Substitutions in a minibinder against an acetolactate synthase small subunit

The surface covered by this binder, on the small subunit of Flavobacterium acetolactate synthase, took in one face of a helix, the exposed edge of a neighbouring strand and a patch formed by several further strands. A 70-residue minibinder lay across it, making contact through two helices.

Target sequence: MAMKNQYTFTIYAENQVQLFQKITLIFSRKKINIESFNFSSCEVDPISRFTILITETYEIVQNLVPQIEKIIEVYKCFCNTNEEIVWKQIALFKVPTATIYEENLNSFLKKPNITAVSIERNYTVFQATGNEEEINDLVIKLSDFNLIEFAKSPRIALIKKSEGFAREISARERDKEEHFI

Starting binder: HPELERKLKEAQKAAEKAYYKVMDHLRRTKKSGEENTPEGMMENFKLNQEFNEIFKRYYKLLIEYLEAQQ

Predicted complex (target, then binder):
Amino acid sequence: MAMKNQYTFTIYAENQVQLFQKITLIFSRKKINIESFNFSSCEVDPISRFTILITETYEIVQNLVPQIEKIIEVYKCFCNTNEEIVWKQIALFKVPTATIYEENLNSFLKKPNITAVSIERNYTVFQATGNEEEINDLVIKLSDFNLIEFAKSPRIALIKKSEGFAREISARERDKEEHFI
Amino acid sequence: HPELERKLKEAQKAAEKAYYKVMDHLRRTKKSGEENTPEGMMENFKLNQEFNEIFKRYYKLLIEYLEAQQ
């Protein structure tokens, strides 16, 4: 029986609507469950970063990177195991400011991974960091209090051994310019 | 499978709309410098969360549709 592991895809590409559909089709034809799909900015314009989380066998995963890189808008695709990345979710939650004085909640909110980031007269916003399981447990626990609002990121990941994608993109763009000249 | 195809088209449009909302937010906050403020982060997280919920519904229908074509 082949072992399934979590894999994080990091895709650097030009932002176009057809790209979203092209990437989706590659995964859907193999019936791969996409656990999360995140869009973020990149330091090099007009490049966007897409982060996709799946759980599959290595055999299925190894064929995905070359297929994704055949998409014209894609500059580079990486696929990494959890050991090769630093990953987290970030959550923000809003509670009534008066609630922070309740003894049971107050001690919970003083945990080192929870920080107040906005304190207003009627509400206070906290930030929390953790893995997906820890953030899900936080949501469940807060449902027992006067939670006004909660939002969390998808998985956020950086590749441990990356030298910085900007260098690879710049070299690729110089090759294109030389061909035009 | 006209009912499945109709549901898929509706879900696809919803996913595309949610995708554009995320992309417009990223472009706007990058231009304004607000992407790392608490307000900017909260909006980004909500838009990404909304997109992922809509996308998962669309993606489930897409798989069902592809299976029905076999």

All structures and binding outcomes described here were predicted by computer, and none was measured. Each candidate was built from the current lead, meaning the best design up to that point, and compared with it. Substitutions always refer to the binder, and target residues are identified as such.

Candidate 1. Against the target, the form with M41->V, F51->H and E67->Q was predicted to perform far worse than the starting design. All three sites lay in the second helix. M41 had only grazed the target, but F51 had nestled against target F20, F37 and F39, and E67 had formed a salt bridge with target K31. The candidate had no reliable bound structure. A polar histidine among phenylalanines was a plausible cause, although the substitutions could not be judged separately.

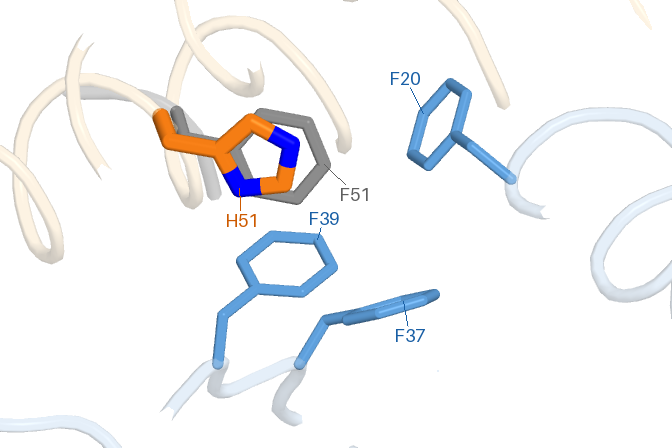
F51->H beside target F20, F37 and F39, with the old side chain in gray, the new one in orange and target residues in blue. Only one of the repeated predictions is pictured each time, with dashes for its possible hydrogen bonds; the discussion ignores those that don't recur across predictions.

Candidate 2. All told, the variant with Y19->R, L26->I and N48->H was expected to bind about as well as the starting design. In the first helix, R19 kept the tyrosine's hydrogen bond to target N15 and its packing on target F20 and F39, but lost the bond to the backbone of target Q16. I26 largely withdrew from target F39 and S40. In the second helix, N48 had rested only on target P154, whereas H48 also reached target N38 and F39 and hydrogen-bonded to the latter's backbone. Gains and losses may have cancelled, and the current lead stayed in place.

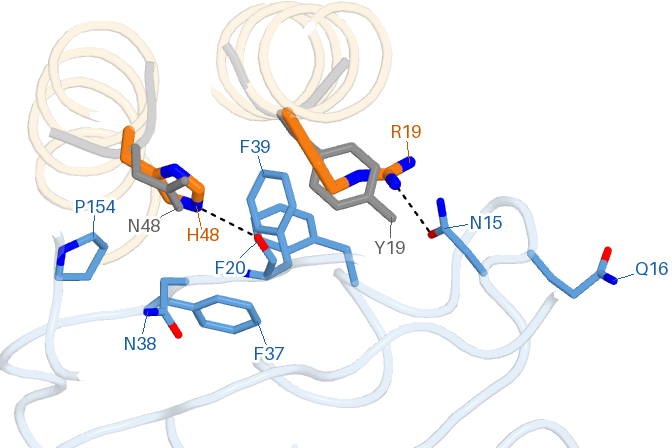
Y19->R and N48->H with target N15, Q16, F20, N38, F39 and P154.

Candidate 3. With M41->S and N48->S present, the binder's modelled hold on the target loosened. M41 had brushed target I90, L92 and Q127, and N48 had leaned on target P154. Neither serine kept a steady contact, presumably because each was too short. The hydrogen bond from N52 to the backbone of target F37 also disappeared, and the candidate was set aside.

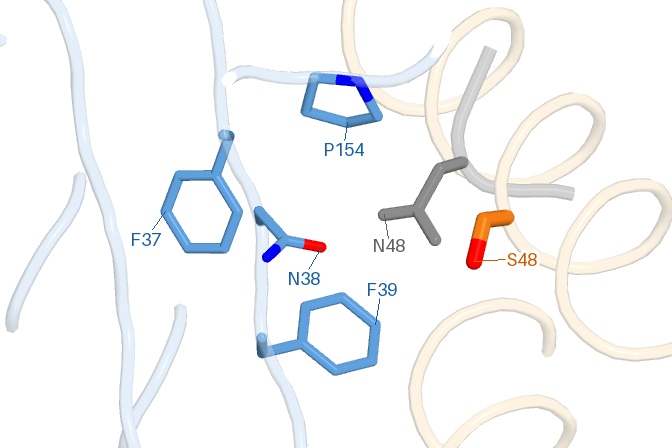
N48->S near target F37, N38, F39 and P154.

Candidate 4. Against the target, the form with Y20->F and N48->H performed better in the prediction than the current lead. Binder F20, in the first helix, lay against target V17 just as the tyrosine had. H48 kept the contact with target P154, packed against target N38 and F39, and hydrogen-bonded to N38 and the F39 backbone. Binder M41 and M42 also settled onto target I90 and A151, respectively. The histidine's added reach offered an explanation, though it had brought no net gain with its partners in candidate 2. Both substitutions were carried forward.

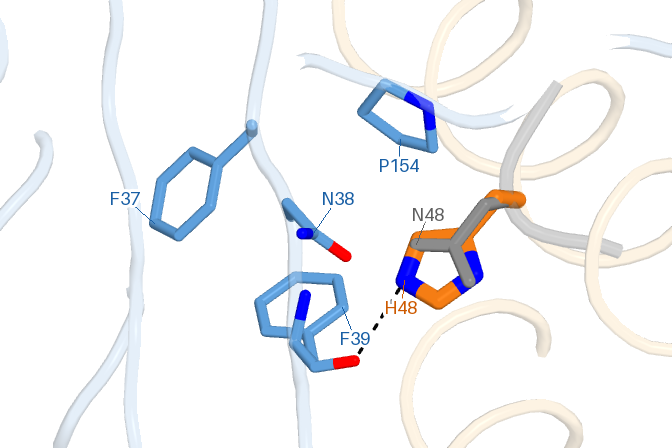
N48->H alongside target F37, N38, F39 and P154.

Candidate 5. Overall, the variant with Y59->L and L66->F was computed to bind much like the current lead. Y59, late in the second helix, had hydrogen-bonded to the backbone of target F27, S28 and I32. Leucine could not do so, but still packed against target S28, N33 and I34. F66 spread from the leucine's contact with target S28 onto target L25 and R29. The broader packing may have offset the lost bonds. Neither substitution was kept.

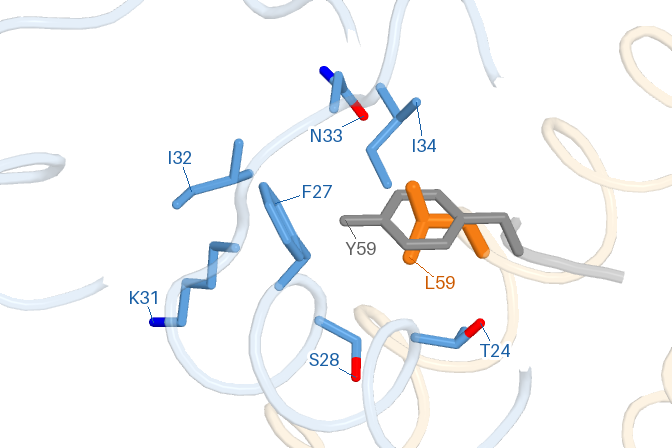
Y59->L with target T24, F27, S28, I32, N33 and I34.

Candidate 6. Once L26->F, F55->M and E67->L were introduced, the predicted hold weakened sharply. L26 had rested on target F39 and S40, F55 in the second helix had covered target T24, I34 and F37, and E67 had paired with target K31. No dependable complex emerged, so the cost could not be divided among added bulk, a lost ring and a lost charge. The current lead was retained.

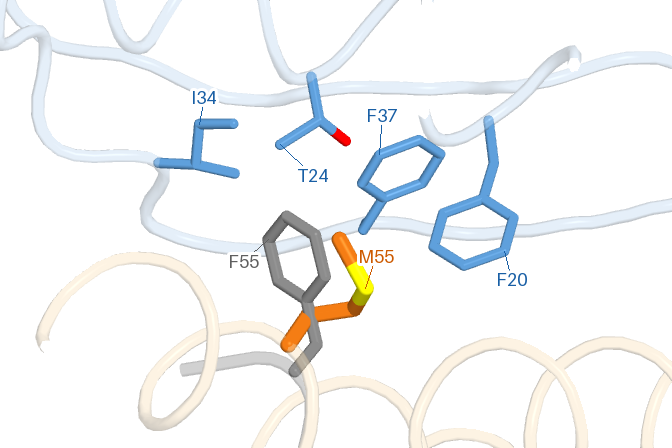
F55->M, with the variant laid onto the earlier design's pose, near target F20, T24, I34 and F37.

Candidate 7. The form with V22->L, L26->F and I63->K was predicted to perform worse than the current lead. L22, in the first helix, preserved the valine's contact with target F39, but F26 left target F39 and S40 for S41. Near the end of the second helix, K63 touched target S28 but lost the isoleucine's packing on target K31, and the salt bridge from E67 to that lysine vanished. Repulsion between the lysines, or a poor fit of the ring at 26, may have contributed. The candidate was dropped.

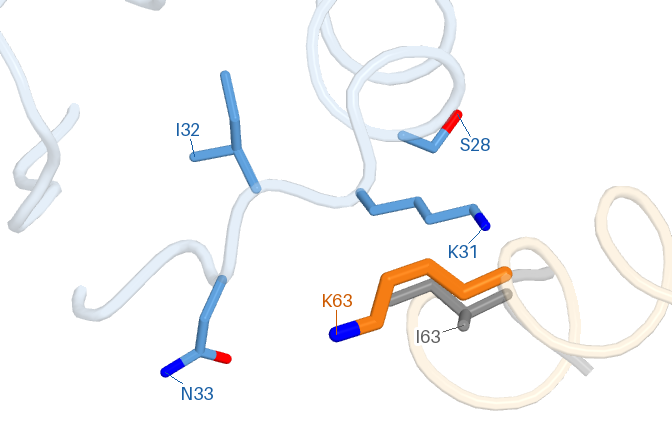
I63->K near target S28, K31, I32 and N33.

Candidate 8. All told, the variant with H48->Q and L66->E was expected to bind more strongly than the current lead. Q48 gave up the histidine's contacts with target N38 and P154 but still packed on target F39 and bonded to its backbone, suggesting that this was the useful interaction. E66 stayed against target S28 and added a hydrogen bond to its side of the interface. The gain came even though E67 lost its salt bridge to target K31. Both substitutions entered the current lead, their individual shares unresolved.

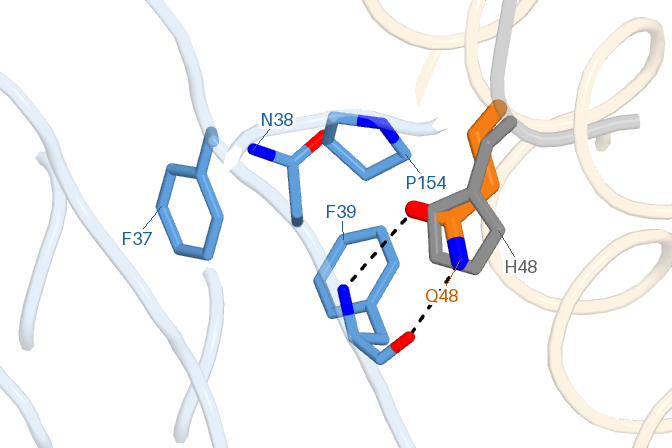
H48->Q beside target F37, N38, F39 and P154.

Candidate 9. With K46->R and F51->M in place, the modelled hold loosened. R46, in the second helix, maintained the salt bridge to target E149 but not the lysine's packing against it. M51 still touched target F37 and F39, yet no longer reached target F20. A flexible methionine probably filled this aromatic site less well than a ring, although the arginine may have shared the cost. Neither was adopted.

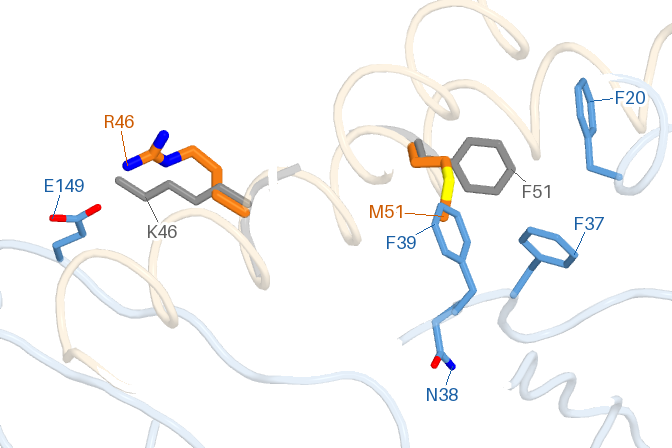
F51->M and K46->R with target F20, F37, F39 and E149.

Candidate 10. Against the target, the form with P38->I, F45->H and N52->D was computed to perform far worse than the current lead. All three lay in the second helix. I38 touched target V117, as proline had. F45 had spanned target I90, L92, A151, K152 and S153, whereas H45 abandoned I90 and L92, despite gaining a bond to the K152 backbone. D52 lost the asparagine's hydrogen bonds to target N38 and the F37 backbone, perhaps because a carboxylate cannot donate them. The current lead stood.

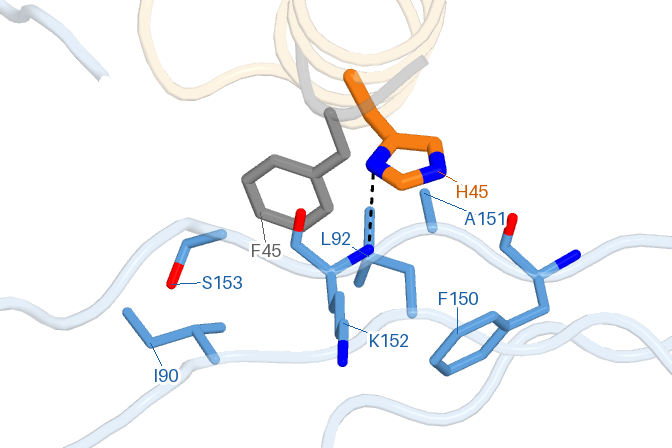
F45->H near target I90, L92, A151, K152 and S153.

Candidate 11. The variant with M23->H and F45->Q was predicted to bind far more weakly than the current lead. H23, in the first helix, kept the methionine's packing on target N15 and F39 and added a hydrogen bond to N15. Q45, however, only skimmed target L92 and S153, and binder P38 and M42 lost contacts with target V117 and A151. Together with candidate 10, this suggested that the patch needed a large nonpolar side chain. The candidate was discarded.

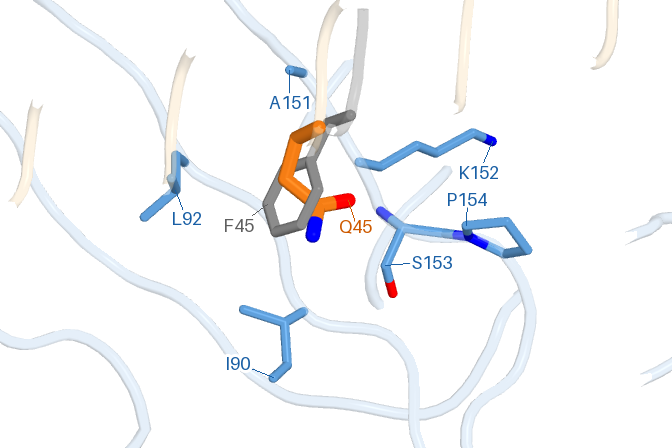
F45->Q near target I90, L92, A151, K152 and S153.

Candidate 12. When Q48->W and Y59->T were present, the expected hold loosened greatly. W48 lay against target N38, F39 and P154 but lacked the glutamine's bond to the F39 backbone. T59 scarcely reached target T24, forfeiting the tyrosine's backbone bonds and its packing on target S28, I32 and I34. Leucine had been tolerated at 59 without those bonds, so threonine's short reach may have mattered more. Neither substitution was kept.

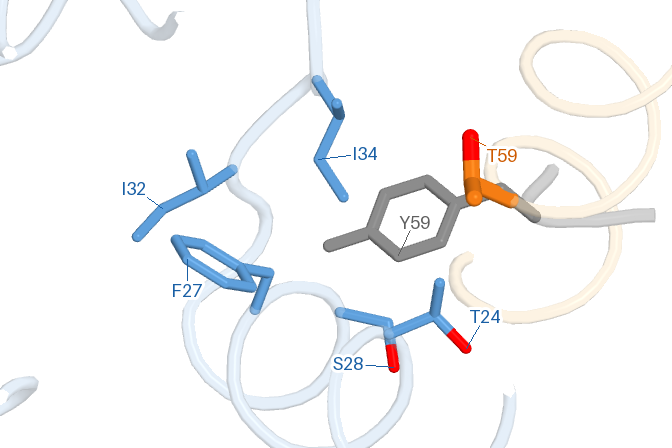
Y59->T with target T24, F27, S28, I32 and I34.

Candidate 13. The form with F51->Y and N52->P fared far worse in the prediction than the current lead, and no credible bound arrangement was found. Tyrosine brought a hydroxyl to the site among target F20, F37 and F39. Proline removed the amide that had bonded to target N38 and the F37 backbone, and could also have distorted the second helix. Either might have been responsible, and the current lead was unchanged.

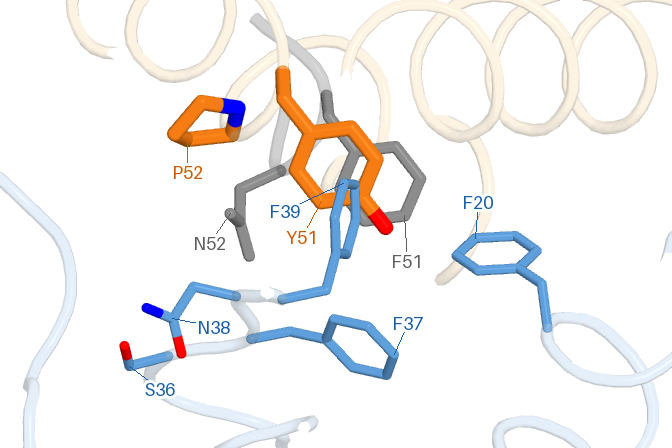
F51->Y and N52->P beside target F20, S36, F37, N38 and F39.

Candidate 14. All told, the variant with Y19->A, Y59->Q and E66->L was computed to bind more strongly than the current lead. A19 lost the hydrogen bond to target N15 but still touched target F20 and F39. Q59 packed on target T24 and I34 and hydrogen-bonded to target S28 and the backbone of I32 and I34, trading the tyrosine's bonds for a partly new set. The restored L66 gave up its predecessor's bond to target S28 and packed across target L25, S28 and R29. Binder M23 gained contact with target V17, and Y58 with target F20 and T24, so the smaller side chains may have allowed closer seating. All three were carried forward.

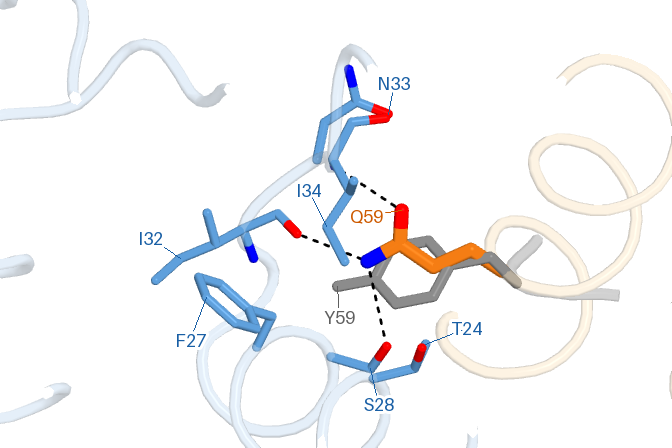
Y59->Q with target T24, F27, S28, I32, N33 and I34.

Candidate 15. With K30->S, M42->N and Q59->Y, the predicted hold became much looser. At the end of the first helix, S30 lost the lysine's salt bridge to target D45 and its bond to the backbone of target C42. N42 barely reached target L92, where methionine had covered target L92, E149 and A151. Y59 recovered its earlier backbone bonds. Since tyrosine had served in previous leads, the losses at 30 and 42 seemed likelier causes of so large a decline. The candidate was not adopted.

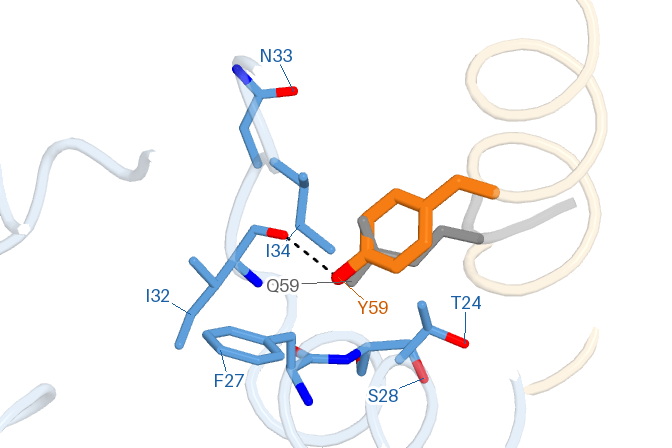
Q59->Y with target T24, F27, S28, I32, N33 and I34.

The best design overall was candidate 14, which carried Y19->A, Y20->F, N48->Q and Y59->Q relative to the start. Its interface was modelled with confidence, and it was predicted to bind far better than the starting design.

Final binder: HPELERKLKEAQKAAEKAAFKVMDHLRRTKKSGEENTPEGMMENFKLQQEFNEIFKRYQKLLIEYLEAQQ

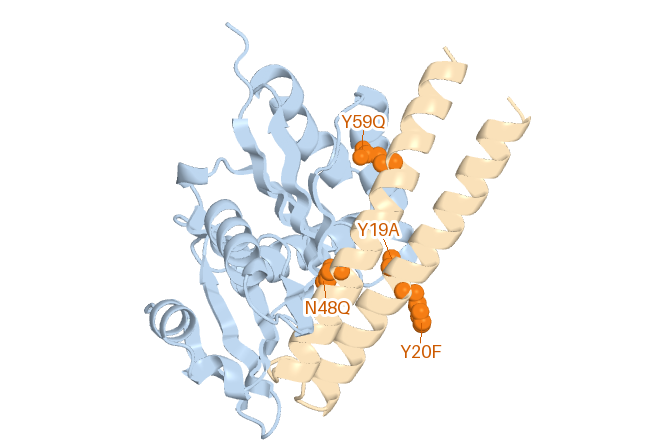
The whole final complex, with the target in pale blue, the binder in pale orange and side chains that differ from the start as orange spheres.

Every candidate combined substitutions, so the preferences of single positions remained inferences. The predictions favored phenylalanine at binder position 45, over target I90 and L92, and at 51, among target F20, F37 and F39, with F55 and M42 retained nearby. They favored polar side chains able to reach the target backbone: glutamine or histidine at 48 for F39, asparagine at 52 for F37, and glutamine at 59 for I32 and I34. Lysines at 30 and 46 matched target D45 and E149, while positions 19 and 66 accepted varied side chains. They disfavored combinations that put polar groups at 45 or 51, phenylalanine at 26, aspartate or proline at 52, serine or tryptophan at 48, or short side chains at 30, 42 and 59.